Nanobody substitutions against ribosomal protein L25

The target is 50S ribosomal protein L25 from a Gemmatimonadota bacterium, possibly a single domain of it: MTMEAKIDLETRTGSGKGGARRLRRTGRVPGVIYGGGGDNVLVSMQARETANLLRAVPVKETVFELSVDGGEVEHARIREVQVHPYRPELIHVDFLRVQPDAAGDD

The starting nanobody, numbered sequentially rather than by an antibody scheme, is: QVQLVESGGGLVQPGRSLRLSCAASGYTVSSLPNAWYRQAPGKQRELVASISVSGSTKYADSVKGRFTISRDNGKNTVYLQMNSLKPEDTAVYYCNVANNRYWGQGTQVTVSS

Predicted starting complex, target first:
Amino acid sequence: MTMEAKIDLETRTGSGKGGARRLRRTGRVPGVIYGGGGDNVLVSMQARETANLLRAVPVKETVFELSVDGGEVEHARIREVQVHPYRPELIHVDFLRVQPDAAGDD
Amino acid sequence: QVQLVESGGGLVQPGRSLRLSCAASGYTVSSLPNAWYRQAPGKQRELVASISVSGSTKYADSVKGRFTISRDNGKNTVYLQMNSLKPEDTAVYYCNVANNRYWGQGTQVTVSS
């Protein structure tokens, strides 16, 4: 029923075109965690592993467990995935915080 | 590209043990539930053991108490420890990730005297 999936995230500083380009050169993809009454958190994730994970799950129906800097797991849905128009590359991922019980929606 | 490579299978006598390994690349073994399935000749593939993201395990009744699934995140590898093997355990064993999305090539386990 509910798919379990965990993504290891790292906090990041800086945004904009230069910051995103540097991240992608190191094999990482920028993202943001927002909602749930908490602050927005700028994050990054491993590009190859995340792309393969997202191909493995029904993304719109999955509540992801997010581990930021090795911390306690938070729960989120992916609200938007920006992908390269010509290559299967992730550009940016938006995570919306949810309550664990809300993840039970089918 | 995700790759799952099983190893550790072989021909063993009843009562002996084997440890199967599933080395993963292209994904992190702790990110998704992992499972071992097996398929005996002429039968459908069946779930043997699974381990959730949180580490909770489940086993088929036929292997409970004899088989243990585990993973080593440092080696990005999932294991199936198979003790007290029986001829009924003869099958090709498959490593699986994410509800049947990624599969290994399988490793043969034959339990025979």
């Amino acid at each position: 029923m509910t798919m379990e999936a965990k993504i290891d995230l790292e906090t990041r500083t800086g945004s904009g075109k230069g910051g995103a380009r540097r991240l992608r050169r190191t094999g990482r993809v920028p993202g943001v965690i927002y909602g749930g009454g908490g602050d927005n958190v700028l994050v990054s994730m491993q590009a190859r592993e995340t792309a393969n994970l997202l191909r493995a799950v029904p993304v719109k129906e999955t509540v992801f467990e997010l581990s930021v800097d090795g911390g306690e797991v938070e729960h989120a849905r992916i609200r938007e995935v920006q992908v390269h128009p010509y290559r299967p590359e992730l550009i940016h991922v938006d995570f919306l915080r949810v309550q664990p019980d809300a993840a039970g929606d089918d | 590209q995700v790759q799952l490579v099983e190893s550790g299978g072989g021909l063993v006598q009843p009562g002996r043990s084997l440890r199967l390994s599933c080395a993963a690349s292209g994904y992190t073994v702790s990110s998704l539930p992992n499972a071992w399935y097996r398929q005996a000749p002429g039968k459908q593939r069946e779930l043997v053991a699974s381990i959730s993201v949180s580490g909770s395990t489940k086993y088929a009744d036929s292997v409970k108490g004899r088989f243990t699934i585990s993973r080593d995140n440092g080696k990005n590898t999932v294991y199936l420890q198979m003790n007290s093997l029986k001829p009924e355990d003869t099958a090709v064993y498959y490593c699986n990730v994410a509800n049947n999305r990624y599969w290994g090539q399988g490793t043969q386990v034959t339990v025979s005297s």

All structures here are computed, so every effect on binding is a prediction rather than a measurement.

What does S52D in the nanobody's CDR2 do?

Prediction: S52D is predicted to boost binding and becomes the current lead. The serine grazes target E4, and aspartate puts a like charge beside it, which cannot explain a gain. Shifts elsewhere may: nanobody S31 now meets target L53, and nanobody V53 reaches target A5 and E65. Meanwhile, nanobody V2 and G26 loosen from target N52, and the V53 backbone loses its hydrogen bond to target E4.

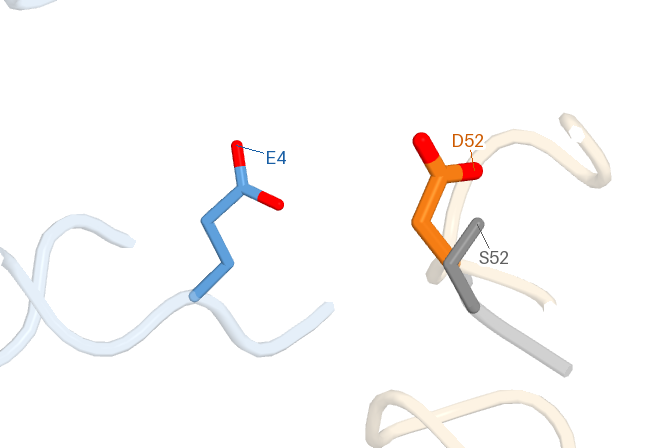
S52D beside target E4, with the old side chain gray, the new one orange and target residues blue. Here and below, any dashes link polar atoms that lie close in one sampled model; the text follows the consensus of the predictions, so the two can differ.

How do L32N in CDR1 and Y102I in CDR3 fare together?

Prediction: They bring a large predicted loss, with no reliable placement on the target. Nanobody L32 lies against hydrophobic target A5, L53 and V57, probably a poor setting for asparagine. Nanobody Y102 rests on target A56 and hydrogen-bonds to its backbone. Either substitution could be responsible.

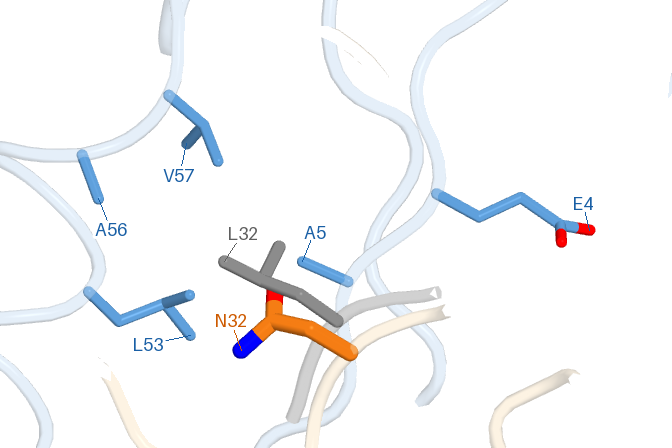
L32N overlaid on the earlier design's pose, with target A5, L53 and V57.

What happens with S30K in CDR1 and R101F in CDR3?

Prediction: The pair is predicted to impair binding severely, leaving the binding mode uncertain. Lysine might repel target K6, which the serine only brushes, while phenylalanine replaces a flexible, charged side chain lying against target P58. Their effects cannot be separated.

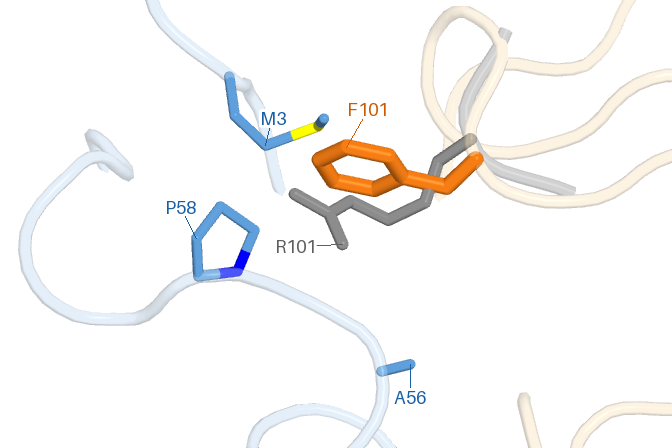
R101F overlaid on the earlier design's pose, with target M3, A56 and P58.

What follows from pairing S31Y in CDR1 with Y102I?

Prediction: A steep predicted loss follows, again without a dependable pose. In the current lead, nanobody S31 hydrogen-bonds to the backbone of target K6 and touches target L53. Tyrosine may be too bulky there, but Y102I also disturbs the residue facing target A56.

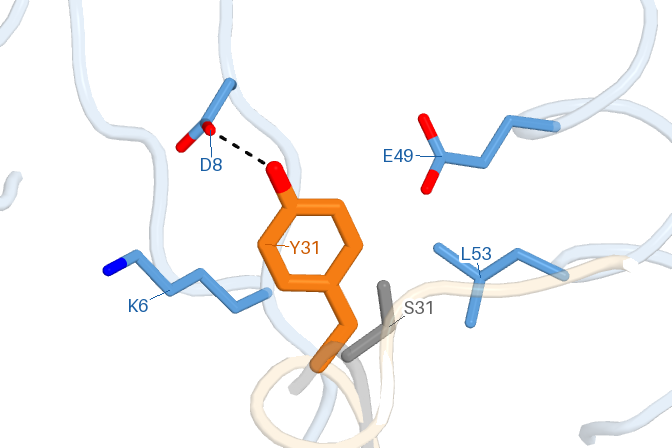
S31Y with target K6, D8, E49 and L53.

How does a variant with T28S in CDR1, plus V53I and S54A in CDR2, compare?

Prediction: It is predicted to diminish binding sharply, and its position is unresolved. Nanobody T28 and S54 only skim target E49 and E65, respectively, whereas nanobody V53 nestles among target E4, A5, K6 and E65. Isoleucine might crowd that spot, though it is not tested alone.

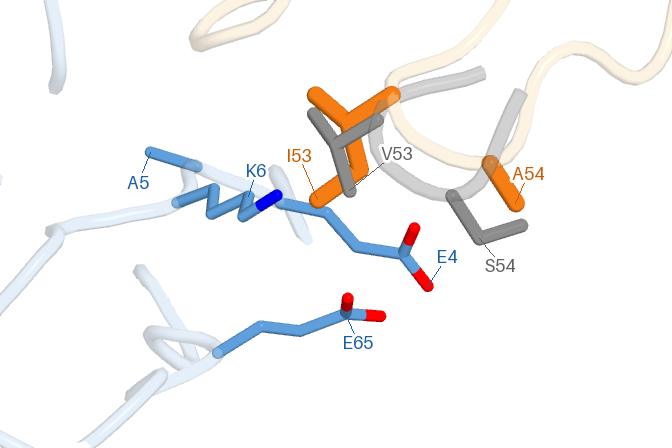
V53I and S54A with target E4, A5, K6 and E65.

What about T28K, V53Q and the CDR3 substitution A98I?

Prediction: This combination gives a large predicted loss and no trustworthy complex. Lysine could in principle pair with target E49, but glutamine replaces the compact valine beside target E4 through K6, and isoleucine adds bulk where alanine already meets target M3. Crowding is plausible, with no single cause established.

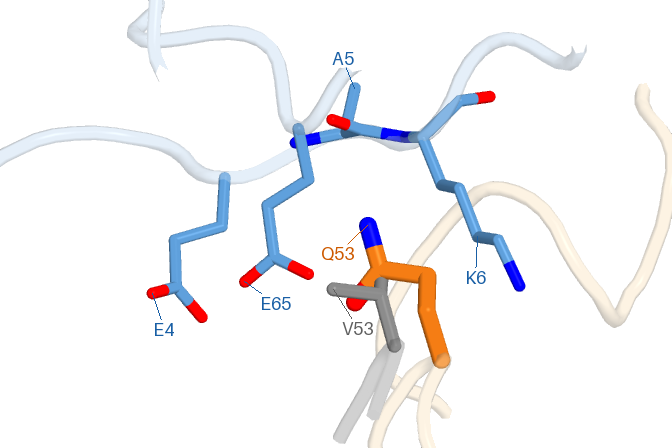
V53Q overlaid on the earlier design's pose, with target E4, A5, K6 and E65.

What is the effect of S31L, D52R and N99R, one in each CDR?

Prediction: Together they are predicted to improve binding, and all enter the current lead. Leucine keeps the backbone-to-backbone hydrogen bond with target K6 and lies against target K6, E49 and L53. Nanobody R52 swaps a like-charge pairing for a salt bridge with target E4 and reaches target D105. Nanobody R99, whose predecessor hardly touches target M3, rests on it, also forms a salt bridge with E4 and hydrogen-bonds to the target's T2 backbone.

Elsewhere, nanobody T28 gains a hydrogen bond and close contact with target E49, and nanobody V53 regains its backbone bond to target E4. Better charge matching and hydrophobic contact probably contribute, but the credit belongs to the set.

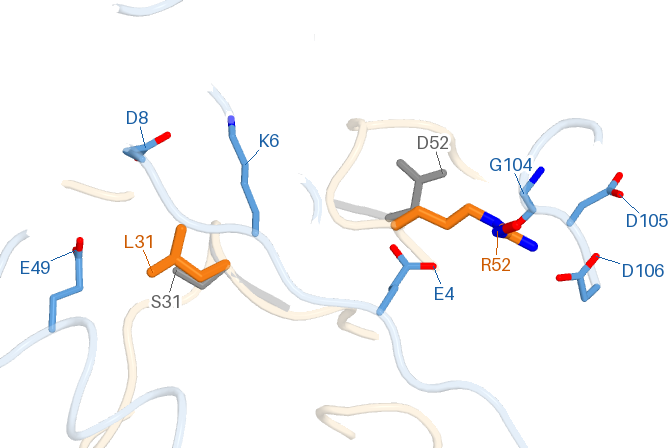
S31L and D52R with target E4, K6, E49 and D105.

What does L31V do on its own?

Prediction: L31V is predicted to diminish binding. Valine keeps the backbone bond and contact with target K6 but no longer reaches target E49 or L53. Nanobody T28 also lets go of E49, and nanobody V53 loses its backbone bond to target E4. Leucine's extra reach appears to help seat CDR1.

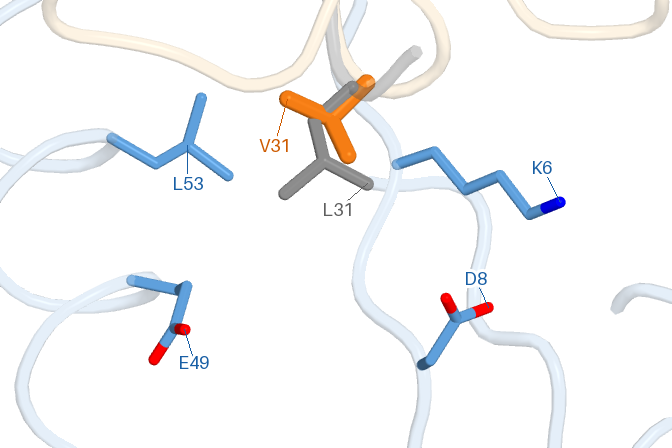
L31V with target K6, D8, E49 and L53.

How do R52Q and Y102H fare as a pair?

Prediction: The predicted loss is large. Neutral glutamine gives up the salt bridge with target E4 and the contact with target D105. Histidine keeps the hydrogen bond to target A56 but not tyrosine's snug contact, and nanobody R101 loses its own bond to that backbone. Nanobody V53 leaves target A5, while nanobody V2 gains contact with target A56. Both substitutions may contribute.

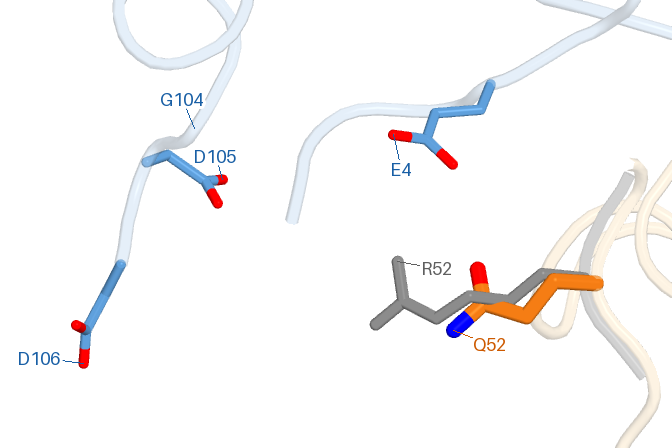
R52Q with target E4, G104, D105 and D106.

What happens with R101Q alone?

Prediction: R101Q is predicted to impair binding greatly. Arginine lies along target M3 and P58 and hydrogen-bonds to the target's A56 backbone. Glutamine merely grazes target A56, V57 and P58, and nanobody Y102 loses its bond to A56 too. Arginine's long side chain seems to support this end of CDR3.

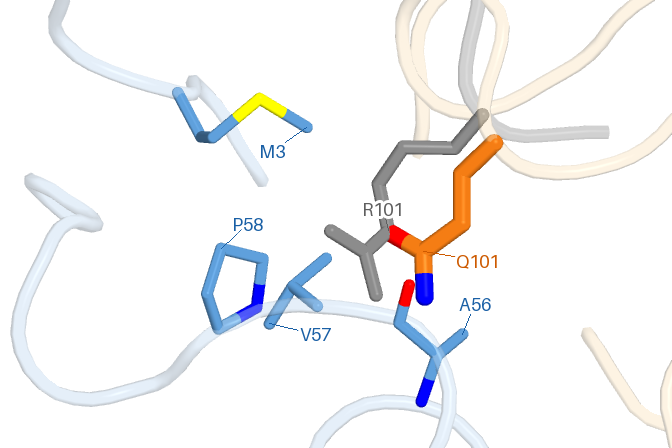
R101Q with target M3, A56, V57 and P58.

How does V53T in CDR2 compare?

Prediction: Predicted binding is essentially unchanged, and the current lead keeps valine. The similarly sized threonine retains the backbone bond to target E4 and adds hydrogen bonds to target E4 and E65. It loses close packing with target A5 and E65, however, as nanobody R52 does with target E4. The polar gains may simply offset the lost packing.

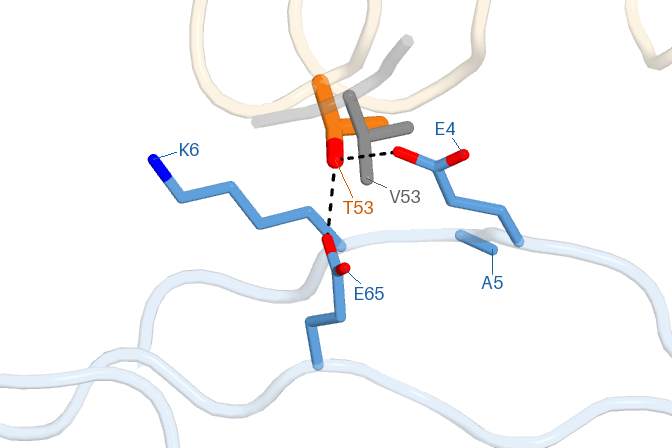
V53T with target E4, A5, K6 and E65.

What comes of combining L31K with R52T?

Prediction: A major predicted loss results. Lysine keeps its hold on target K6 and forms a salt bridge with target D8, but leaves target E49 and L53. Threonine touches target E4 without a salt bridge and misses target D105. Nanobody T28 and V53 also lose packing with target E49 and K6, respectively. The new charge pair apparently cannot compensate.

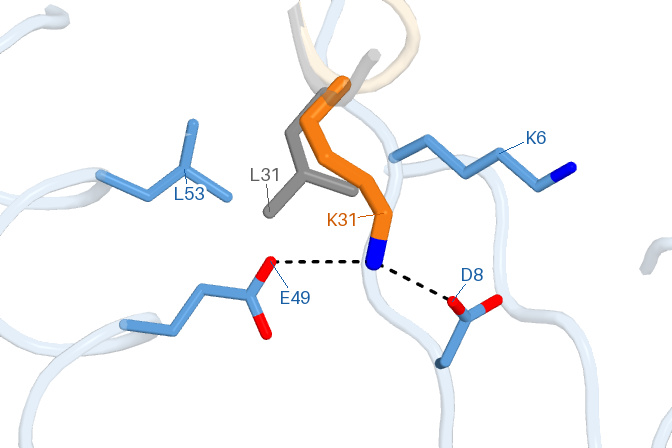
L31K with target K6, D8, E49 and L53.

What does R52Y do by itself?

Prediction: It is predicted to diminish binding drastically, with no credible pose. Tyrosine cannot reproduce arginine's salt bridge with target E4, and its rigid ring may fit poorly near target D105. Charge is probably only part of the explanation, since aspartate here is predicted to improve on the original serine.

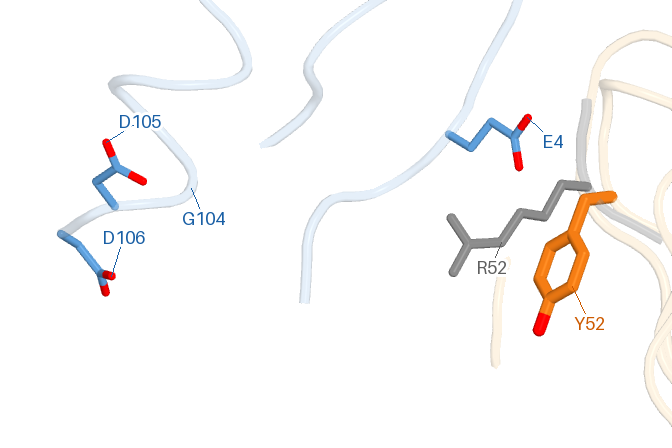
R52Y with target E4, G104, D105 and D106.

What is the effect of L32Q in CDR1?

Prediction: L32Q causes a large predicted loss, and the complex becomes uncertain. Leucine sits against target A5 and L53, which offer no polar side chains to pair with an amide. Taken with the earlier L32N variant, this suggests that the position needs hydrophobic character.

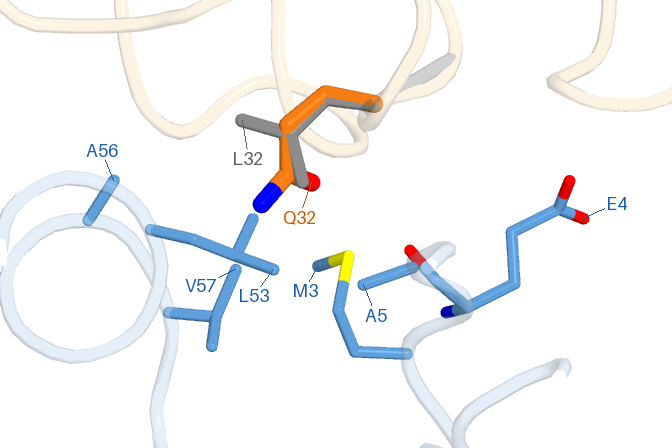
L32Q overlaid on the earlier design's pose, with target A5, L53 and V57.

How does A98G in CDR3 fare?

Prediction: A98G is predicted to impair binding substantially. Without alanine's methyl group, contact with target M3 becomes faint. Nanobody R99 also loses its bond to the target's T2 backbone, and nanobody T28 its packing with target E49. Glycine may both leave a gap and loosen the loop.

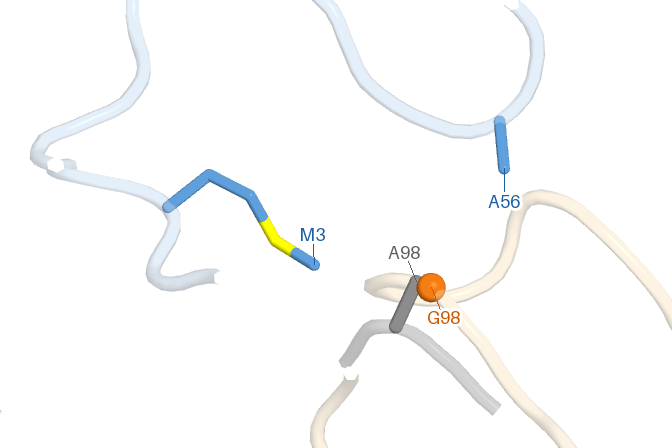
A98G with target M3 and A56.

What happens with Y102W?

Prediction: This substitution brings a predicted loss. Tryptophan preserves the hydrogen bond to the target's A56 backbone but no longer rests against that residue. Nanobody R101 gains contact with target V57, while nanobody R52 loses packing with target E4. The larger ring seems to fit less well than tyrosine's.

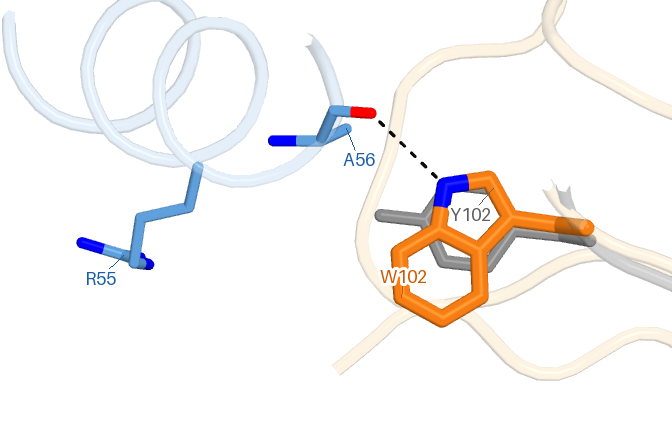
Y102W with target R55 and A56.

What do G26F in CDR1 and Y102R do together?

Prediction: They are predicted to diminish binding steeply, leaving no reliable arrangement. Phenylalanine adds a ring where glycine just brushes target N52, and arginine removes the ring that rests on target A56. Either change could account for the result.

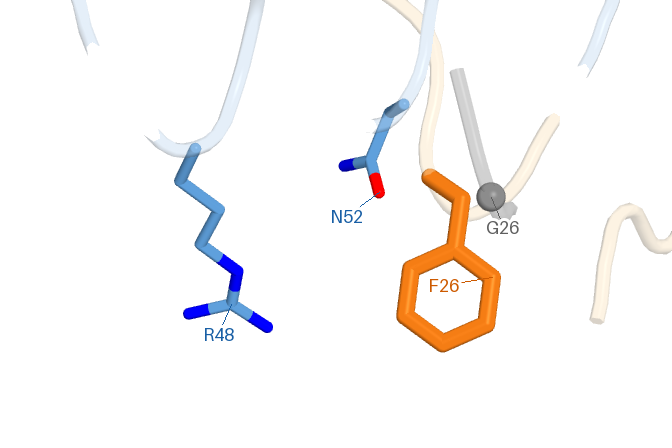
G26F with target R48 and N52.

How do N34H in CDR1 and N100G in CDR3 compare with the current lead?

Prediction: The pair yields a predicted gain, and both join the current lead. Neither position makes steady contact with the target before or after, so contacts do not explain this. An indirect effect on loop shape is possible, and neither substitution can be credited alone.

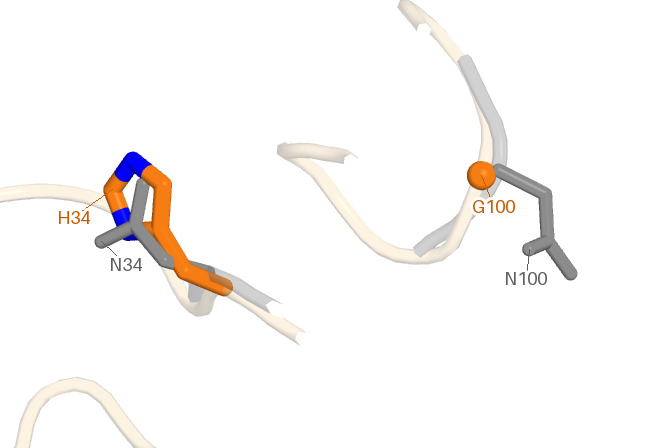
N34H and N100G, with no target residue close enough to be drawn.

What follows from G26T and L31N in CDR1?

Prediction: The variant is predicted to impair binding. Threonine, like glycine, only skims target N52. Asparagine keeps the backbone bond to target K6 and contact with target K6 and L53, but trades packing against target E49 for a hydrogen bond. Nanobody T28 loses packing with target E49, nanobody L32 with target A5, and nanobody V53 its backbone bond to target E4. Leucine may seat the loop better, though G26T clouds the comparison.

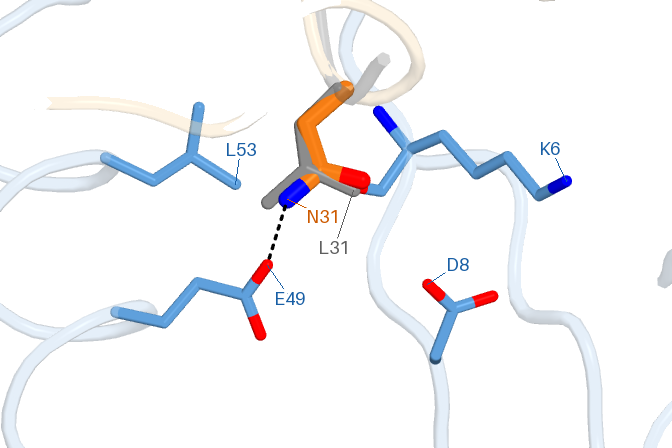
L31N with target K6, D8, E49 and L53.

The best design overall carries S31L, N34H, S52R, N99R and N100G, with a confidently modelled interface and a large predicted gain over the start: QVQLVESGGGLVQPGRSLRLSCAASGYTVSLLPHAWYRQAPGKQRELVASIRVSGSTKYADSVKGRFTISRDNGKNTVYLQMNSLKPEDTAVYYCNVARGRYWGQGTQVTVSS

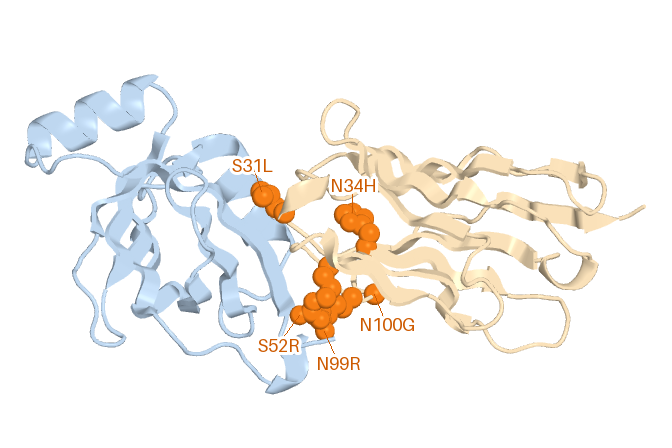
The final complex, with the target pale blue, the nanobody pale orange and side chains that differ from the start as orange spheres.

The predictions favor a nanobody that grips the target's strand from M3 to K6 and the neighboring helix from E49 to A56. They favor arginines at nanobody positions 52 and 99, both pairing with target E4, and the former also reaching the target's acidic tail. In CDR1, they favor leucine at 31 spanning target K6, E49 and L53, and leucine at 32 against hydrophobic target A5, L53 and V57, with T28 hydrogen-bonding to target E49.

Nanobody position 53 suits a compact valine or threonine. In CDR3, the models prefer alanine at 98 against target M3, arginine at 101 along target M3 and P58, and tyrosine at 102 on target A56. They argue against glutamine at nanobody 32 or 101, valine at 31, tyrosine at 52, glycine at 98 and tryptophan at 102, and against counting on a new polar bond to repay lost packing.